The starting design was a 115-residue nanobody modelled against a prophage antirepressor, or possibly a single domain of it. Every structure here, and every effect on binding, is a computational prediction and not a measurement.

Target sequence: MDSNLQLFVFEGNEVRTLKFDDEPYFVGKDVAEILGYKNTRDALAKHVDAEDKISEIAKASQVSQNATGYQNIDLISESGVYALIFGSKMPNAKKFKHWVTSEVLPAI

Starting nanobody: QVQLVESGGGLVQAGGSLRLSCAASGFTISRYAMAWYRQAPGKEREWVAAISFRGDITKYADSVKGRFTISRDNAKNTVYLQMNSLKPEDTAVYYCYVDFFYDYWGQGTQVTVSA

Predicted structure:
């Protein structure tokens, strides 16, 4: 999983991406943070439908948070990204949408 | 309703084997990583094993590596934990776990390993 991630940068913020079955997916936490959501997990639960989400194994490096050697990483589809964009109050949400469609999607 | 139901626990002698099952309902597991945790009396719940949504990546806690095997059958909506070479320190309640919008846990199945 982690070796297949492709990294993009939006205004100094990393967005991890990959493809499953020729469809683009985004690390949901990365997108939600950029869009100003304070509780990224709640944002994904609230805005992203189940069919737009994949839950996967996080790297062992997250074990440093103690008590667990395992954490999930949520991947969201392009539709999941748009759901987060529509829910965001951040002024730059439209700029982010344009960046995803013009820079990220063509490159992956 | 999201539900995880563990089964297959029991009493076994050290060196023995058990196979745990986790039957999921209310969602399909095919898109989600799944995990097993365990909790011994008076201790915190600890992670045991995890499996990727496609089943091609598995991870194990050091204490069980080489003895336990996690697997999944997406057609049966079920995750398994094969436990071999069991030791008394493996005695615990074993829980199935998924992150489906929120943390979901099964009710657990008791595994007791006698010396």
């Amino acid at each position: 999983m982690d070796s297949n991630l492709q990294l993009f940068v939006f205004e100094g913020n990393e967005v991890r991406t990959l493809k499953f079955d020729d469809e683009p997916y985004f690390v949901g936490k990365d997108v939600a943070e950029i869009l100003g959501y304070k509780n990224t997990r709640d944002a994904l639960a609230k805005h992203v439908d189940a069919e737009d989400k994949i839950s996967e194994i996080a790297k062992a490096s997250q074990v440093s948070q103690n008590a667990t050697g395992y954490q999930n990483i949520d991947l969201i589809s392009e539709s999941g990204v748009y759901a987060l964009i529509f829910g965001s109050k951040m002024p730059n949400a439209k700029k982010f949408k344009h960046w995803v469609t013009s820079e990220v999607l063509p490159a992956i | 309703q999201v539900q995880l139901v563990e089964s297959g626990g029991g009493l076994v002698q050290a060196g023995g084997s058990l196979r745990l099952s986790c039957a999921a309902s209310g969602f399909t597991i095919s898109r989600y990583a799944m995990a097993w945790y365990r909790q011994a009396p008076g201790k915190e719940r600890e992670w045991v094993a995890a499996i990727s949504f496609r089943g091609d990546i598995t991870k194990y806690a050091d204490s069980v590596k080489g003895r336990f095997t996690i697997s999944r059958d997406n057609a049966k909506n079920t995750v398994y934990l094969q436990m071999n070479s069991l030791k008394p320190e493996d005695t615990a309640v074993y829980y199935c776990y998924v992150d489906f919008f929120y943390d979901y846990w099964g009710q657990g199945t008791q595994v007791t390993v006698s010396a």

Residues are numbered sequentially along each chain, not by an antibody scheme. The nanobody's CDR1 lay along a target strand, with Arg31 and Ala33 hydrogen-bonding backbone to backbone with the target's Ser55. In CDR2, Phe53 rested against the target's Phe20, Ile54 and Glu56, and Arg54 formed a salt bridge with its Asp21. CDR3 reached a target helix, where the binder's Asp99 and Asp103 paired with Arg41 and its Phe101 covered Ala45. The binder's Ala35, Tyr37, Trp47, Ala50 and Tyr97 gathered around the target's Tyr70.

## Y97V in CDR3

Carrying Y97V, the complex was predicted to be far less stable than the starting design. The binder's Tyr97 had leaned against the target's Tyr70, and the mutant could not be placed reliably on the target. A short, branched valine probably could not replace the ring's reach and surface. The substitution was dropped.

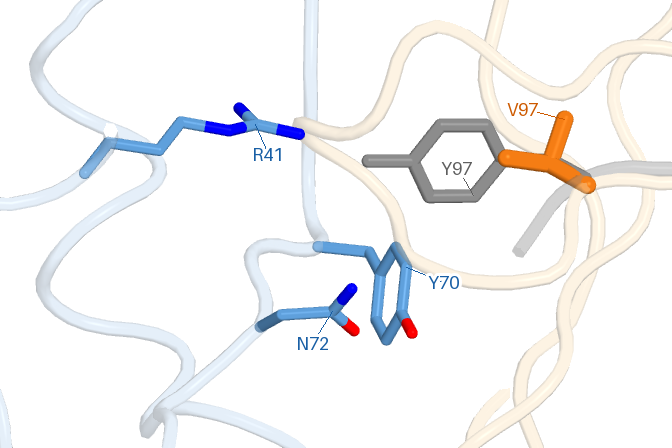
Y97V laid onto the earlier design's pose near target Arg41, Tyr70 and Asn72, with the old side chain gray, the new one orange and target residues blue. Here and below, any dashes link polar atoms that lie close in one sampled model; the text counts only contacts that most of the models share.

## S52I in CDR2

Introducing S52I sharply decreased predicted affinity relative to the starting design. The binder's Ser52 had only grazed the target's Glu56 and Ile57, and with isoleucine no dependable binding mode emerged. Light contact need not mean spare room, and the branched side chain may have crowded the target strand. Serine stayed.

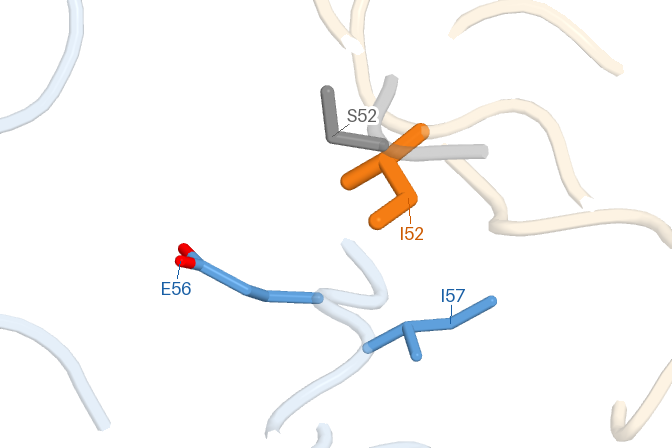
S52I beside target Glu56 and Ile57.

## S52F in CDR2

The computed effect of S52F was also strongly detrimental. Phenylalanine put a rigid ring where the small serine had skirted the target's Glu56 and Ile57, and the nanobody's position became uncertain. Lack of space again seemed likely, though loss of the hydroxyl could have contributed. The starting design remained the best so far.

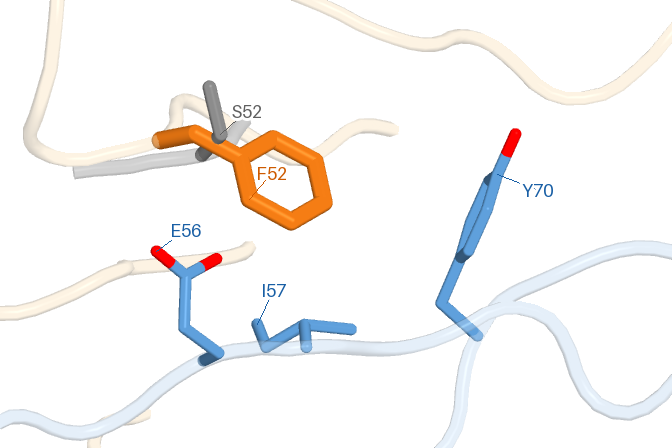
S52F with target Glu56, Ile57 and Tyr70.

## R31T with S52L

R31T and S52L together brought a steep predicted decline from the starting design. The binder's Arg31 had hydrogen-bonded to the target's Tyr25 and lain against its Ile54, and no trustworthy model showed what replaced these contacts. Leucine fitted the pattern of bulk being unwelcome at position 52, but the two effects could not be separated. Neither substitution was kept.

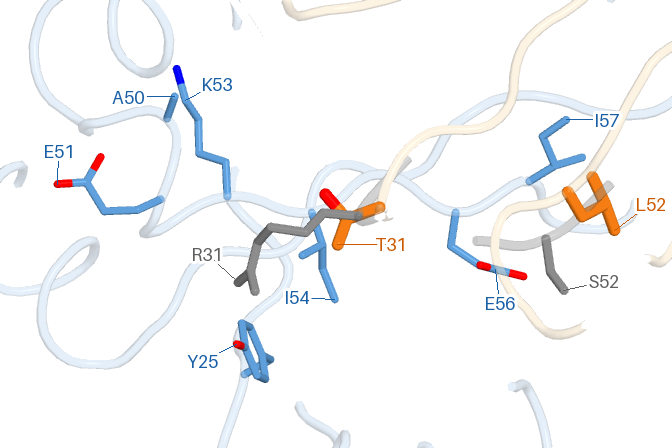
R31T and S52L with target Tyr25, Ala50, Glu51, Lys53, Ile54, Glu56 and Ile57.

## Y32N in CDR1

With Y32N, the binder was predicted to outperform the starting design. Asparagine kept the tyrosine's contact with the target's Ser55 but gave up its hydrogen bond to the backbone of target Ala50. Elsewhere, the binder's Asp99 gained a backbone hydrogen bond to target Lys53 and its Phe101 reached target Leu44 and Val48, while some contacts with target Gly69 and Tyr70 were lost. Removing the ring may have let CDR3 settle closer to the target. This mutant became the best design so far.

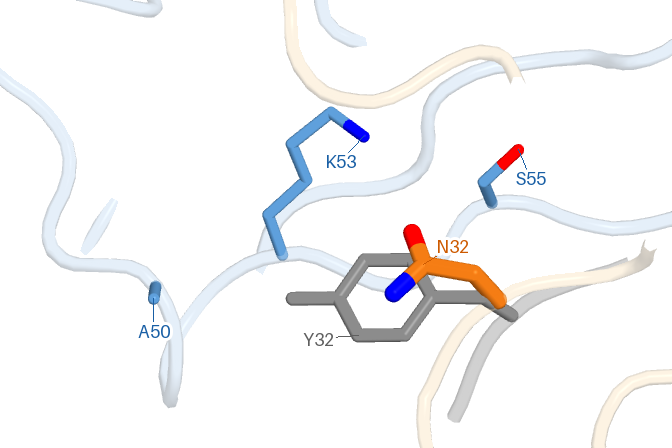
Y32N near target Ala50, Lys53 and Ser55.

## R31T alone

With R31T added, the complex appeared less stable in the model than the Y32N design. In that design, the binder's Arg31 hydrogen-bonded to the backbone of target Glu51 and Lys53 and lay against Glu51. Threonine retained only the main-chain pairing with target Ser55, presumably because its hydroxyl could not reach the other backbone groups. It was not carried forward.

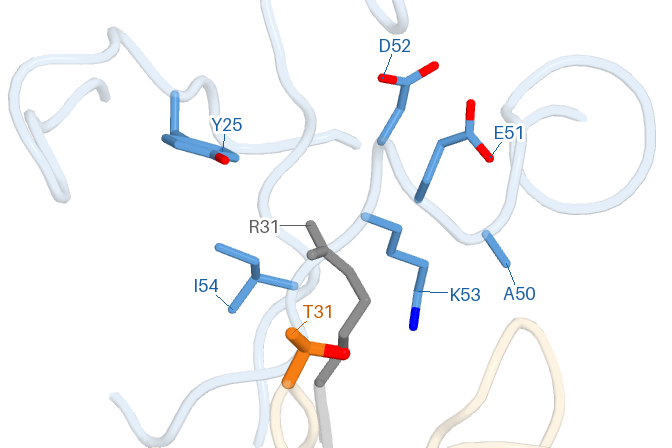
R31T with target Tyr25, Ala50, Glu51, Asp52, Lys53 and Ile54.

## D99R with F101W

Introducing D99R and F101W left predicted affinity about unchanged. The binder's Asp99 had bridged to target Arg41 while sitting near the like-charged target Asp74, and arginine exchanged that arrangement for a salt bridge with Asp74. Tryptophan kept most of the phenylalanine's contacts, losing target Ala50 but adding Asp74 and Ile76. Either charge could evidently find a partner here, although a gain from one substitution might have hidden a loss from the other. The Y32N design remained the best so far.

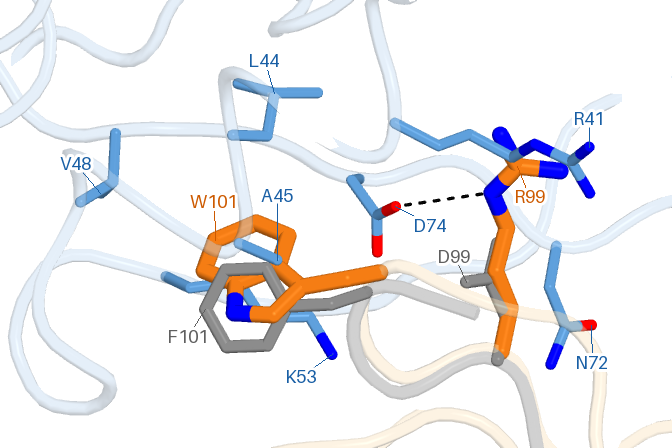
F101W and D99R with target Arg41, Leu44, Ala45, Val48, Lys53, Asn72 and Asp74.

## S52H in CDR2

S52H was computed to be highly detrimental compared with the best design so far, and it left the complex without a well-defined geometry. Histidine can hydrogen-bond, as serine can, yet it fared poorly beside the target's Glu56 and Ile57, just as the hydrophobic replacements had. Size was therefore the likeliest common problem, and serine was retained.

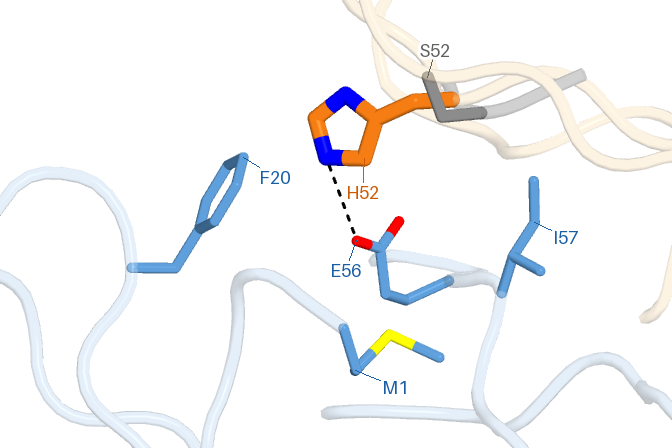
S52H with target Met1, Phe20, Glu56 and Ile57.

## D99T in CDR3

D99T produced a large predicted drop from the best design so far, with no reliable placement of the nanobody. A neutral threonine would relieve the repulsion from target Asp74, but it could not maintain the salt bridge to target Arg41. Since the mutant with Arg99 had held its ground, the position may need a charge partner on one side or the other. Aspartate stayed.

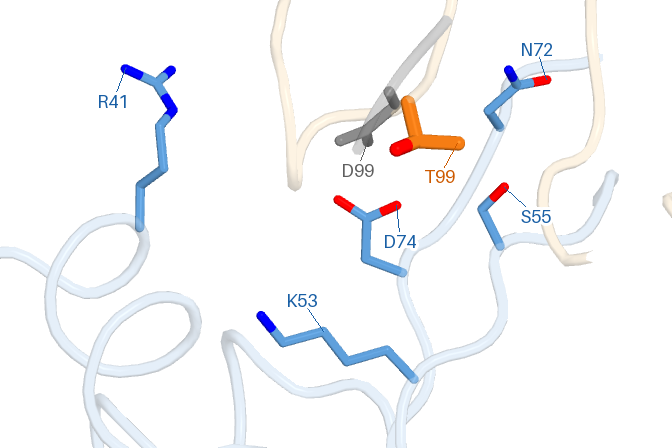
D99T with target Arg41, Lys53, Ser55, Asn72 and Asp74.

## R54T in CDR2

The R54T mutant was predicted to underperform the best design so far. The binder's Arg54 lost its salt bridge with target Asp21, and threonine touched target Phe20 instead. CDR1 gained hydrogen bonds to target Ser55, while CDR3 lost contacts with target Lys53 and Val48. A small nonpolar contact was apparently a poor trade for the charge pair, and arginine was kept.

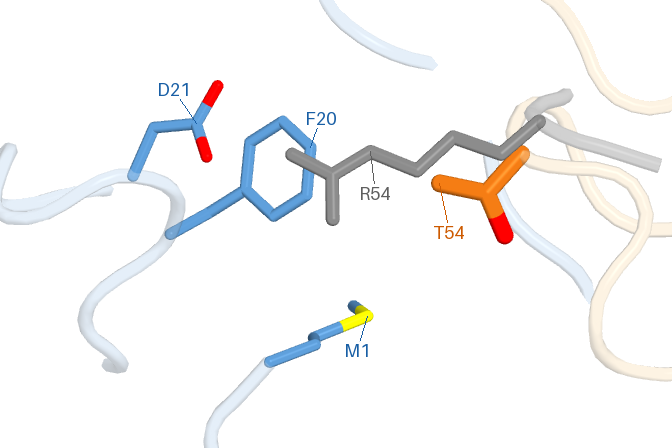
R54T near target Met1, Phe20 and Asp21.

## I51V in CDR2

Carrying I51V, the modelled complex appeared about as stable as the best design so far. The binder's Ile51 only brushed the target's Ile57, and valine, one methylene smaller, did the same. With no evident advantage, the substitution was not adopted.

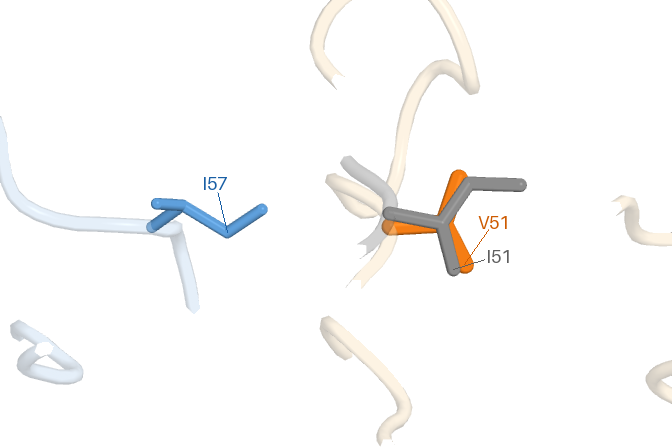
I51V beside target Ile57.

## R54D with D99T

Introducing R54D and D99T greatly reduced predicted affinity, and no convincing arrangement of the complex was found. The pair removed the side chains that had bridged to target Asp21 and Arg41, and Asp54 would probably have faced a like charge in Asp21. D99T had already been very damaging alone, so the cost of R54D could not be judged. Both were discarded.

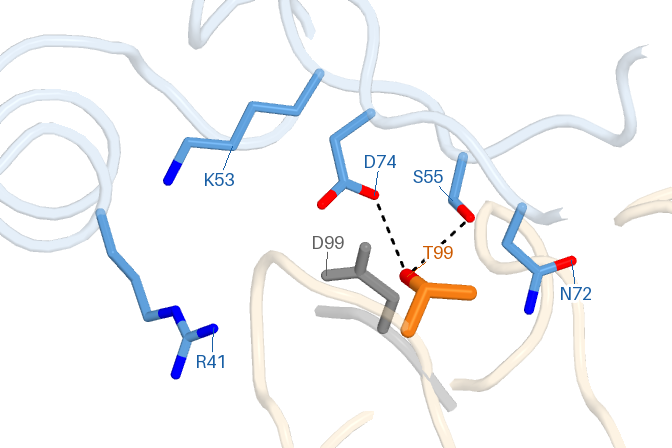
D99T, from the double mutant, with target Arg41, Lys53, Ser55, Asn72 and Asp74.

## F101Y with D103L

The predicted effect of F101Y and D103L together was beneficial. Tyrosine preserved the ring's contacts with target Leu44, Ala45 and Lys53 and added hydrogen bonds to the backbone of target Val48, Asp49 and Ala50, as well as a backbone hydrogen bond to Arg41. Leucine gave up the salt bridge from the binder's Asp103 to target Arg41 and scarcely reached that residue.

A hydroxyl suits a site where a loop's backbone borders a hydrophobic patch, which made tyrosine a plausible source of the gain, but neither substitution was tested alone. Both joined Y32N in the new best design so far.

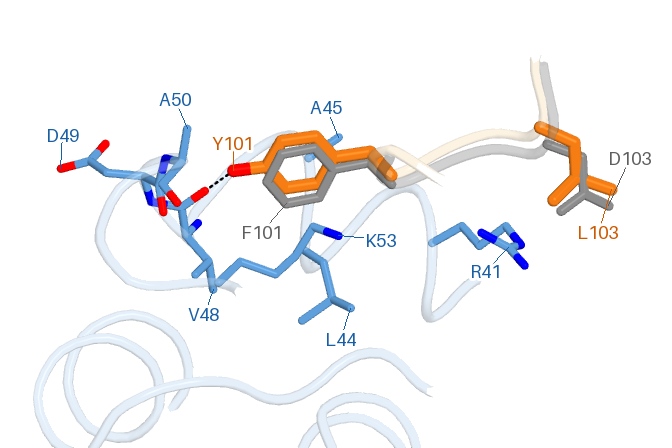
F101Y and D103L with target Arg41, Leu44, Ala45, Val48, Asp49, Ala50 and Lys53.

## D99Y in CDR3

D99Y fell far below the best design so far in predicted affinity, and its binding mode was unresolved. With Asp103 gone, the binder's Asp99 had supplied the remaining salt bridge to target Arg41. Tyrosine, like threonine, offered no charge to either Arg41 or the target's Asp74, which may explain why such differently sized residues both did badly. It was not kept.

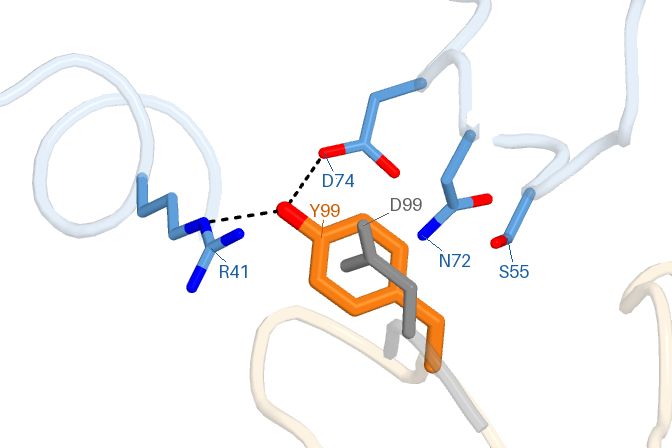
D99Y with target Arg41, Ser55, Asn72 and Asp74.

## R31N in CDR1

The R31N mutant was expected to bind more tightly than the best design so far. Arginine had been hydrogen-bonding to the backbone of target Ala50, Glu51 and Lys53. Asparagine kept the bonds to Ala50 and Lys53 and the main-chain pairing with target Ser55, and it rested against target Ile54 instead of Glu51.

The position thus seemed to need backbone hydrogen bonds, which threonine had failed to make, more than a positive charge. A compact amide may provide them with less flexibility to give up. R31N was carried forward.

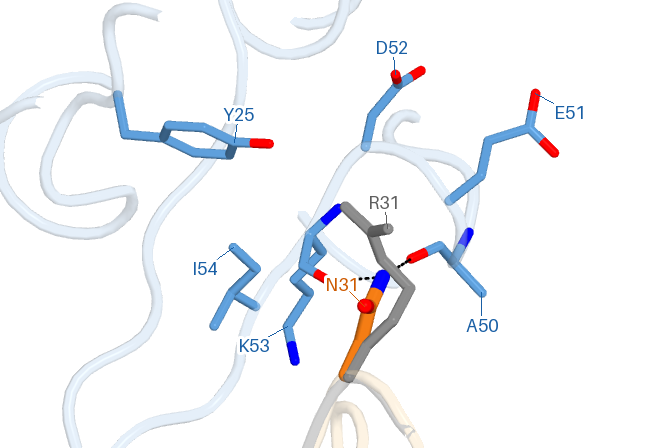
R31N with target Tyr25, Ala50, Glu51, Asp52, Lys53 and Ile54.

## I51V on the R31N background

Carrying I51V, the complex was this time predicted to be less stable than the best design so far. Either side chain again made only glancing contact with the target's Ile57, so the contacts did not explain the decline. A substitution that had looked neutral on one background did not stay neutral on another, and isoleucine was retained.

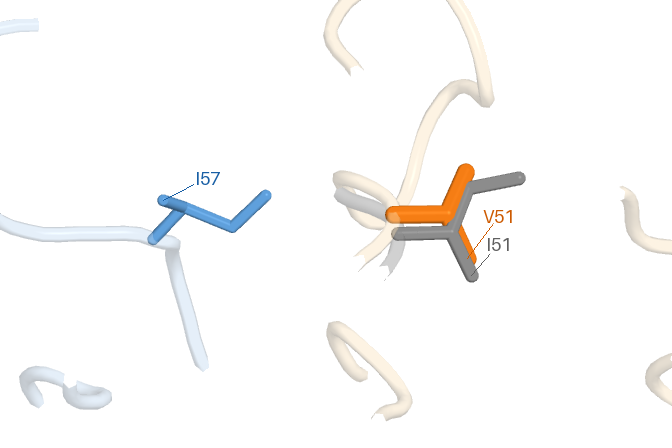
I51V next to target Ile57.

## N32Q with Y97I

Introducing N32Q and Y97I lowered predicted affinity by a wide margin and left the nanobody's position in doubt. Glutamine lengthened the side chain that had touched target Ser55, while isoleucine removed the ring that had met target Tyr70. The earlier Y97V result cast suspicion on the loss of that ring, but the blame could not be divided. Neither substitution was kept.

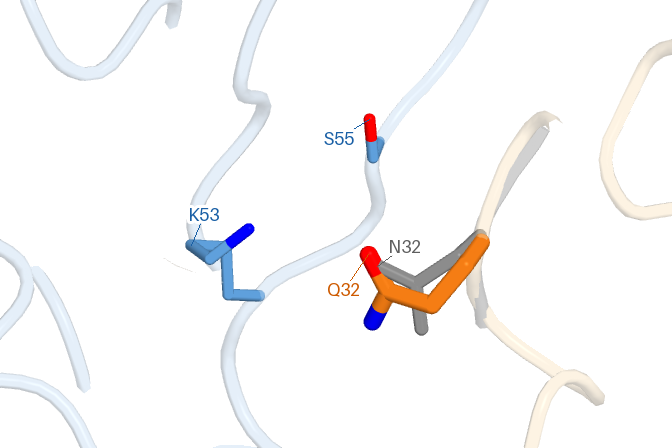
N32Q, from the double mutant, near target Lys53 and Ser55.

## The overall best design

The best design carried R31N, Y32N, F101Y and D103L. It was predicted to bind far better than the starting nanobody, and its interface was modelled with confidence.

Final nanobody: QVQLVESGGGLVQAGGSLRLSCAASGFTISNNAMAWYRQAPGKEREWVAAISFRGDITKYADSVKGRFTISRDNAKNTVYLQMNSLKPEDTAVYYCYVDFYYLYWGQGTQVTVSA

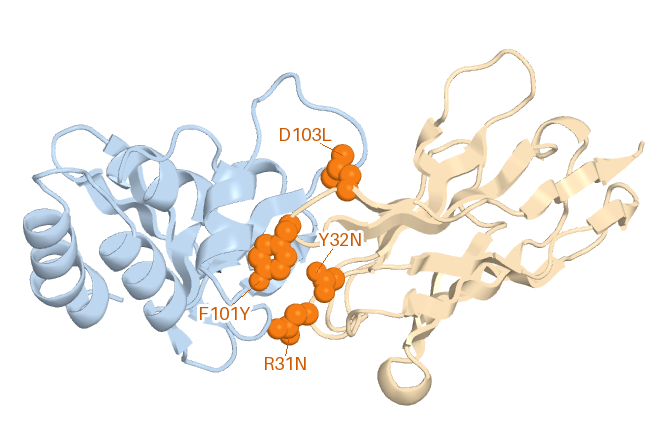
The whole final complex, with the target pale blue, the binder pale orange and the side chains that differ from the start as orange spheres.

## What this target wants

The predictions favored a binder that hydrogen-bonded to the target's exposed backbone. CDR1 paired with the strand at target Ser55, with asparagine preferred at binder position 31 to reach target Ala50 and Lys53, and a compact asparagine preferred over tyrosine at 32. At binder position 101, the best design used tyrosine, its ring against target Leu44 and Ala45 and its hydroxyl suited to the loop from Val48 to Ala50. That came together with leucine at 103, where a salt bridge proved dispensable in this combination.

The predictions also favored keeping the binder's Arg54 opposite target Asp21 and a charged residue at 99, best supported as aspartate facing target Arg41. The binder's Tyr97 belonged against target Tyr70, among Tyr37, Trp47 and the neighboring alanines. Those neighbors, like the binder's Phe53 on target Phe20 and Ile54, contributed to the modelled interface but were never varied.

The changes to avoid, by these predictions, were bulk in place of the binder's Ser52, a neutral residue at 99, a branched aliphatic side chain at 97, and threonine at 31 or 54. Valine at 51 offered nothing and could carry a cost.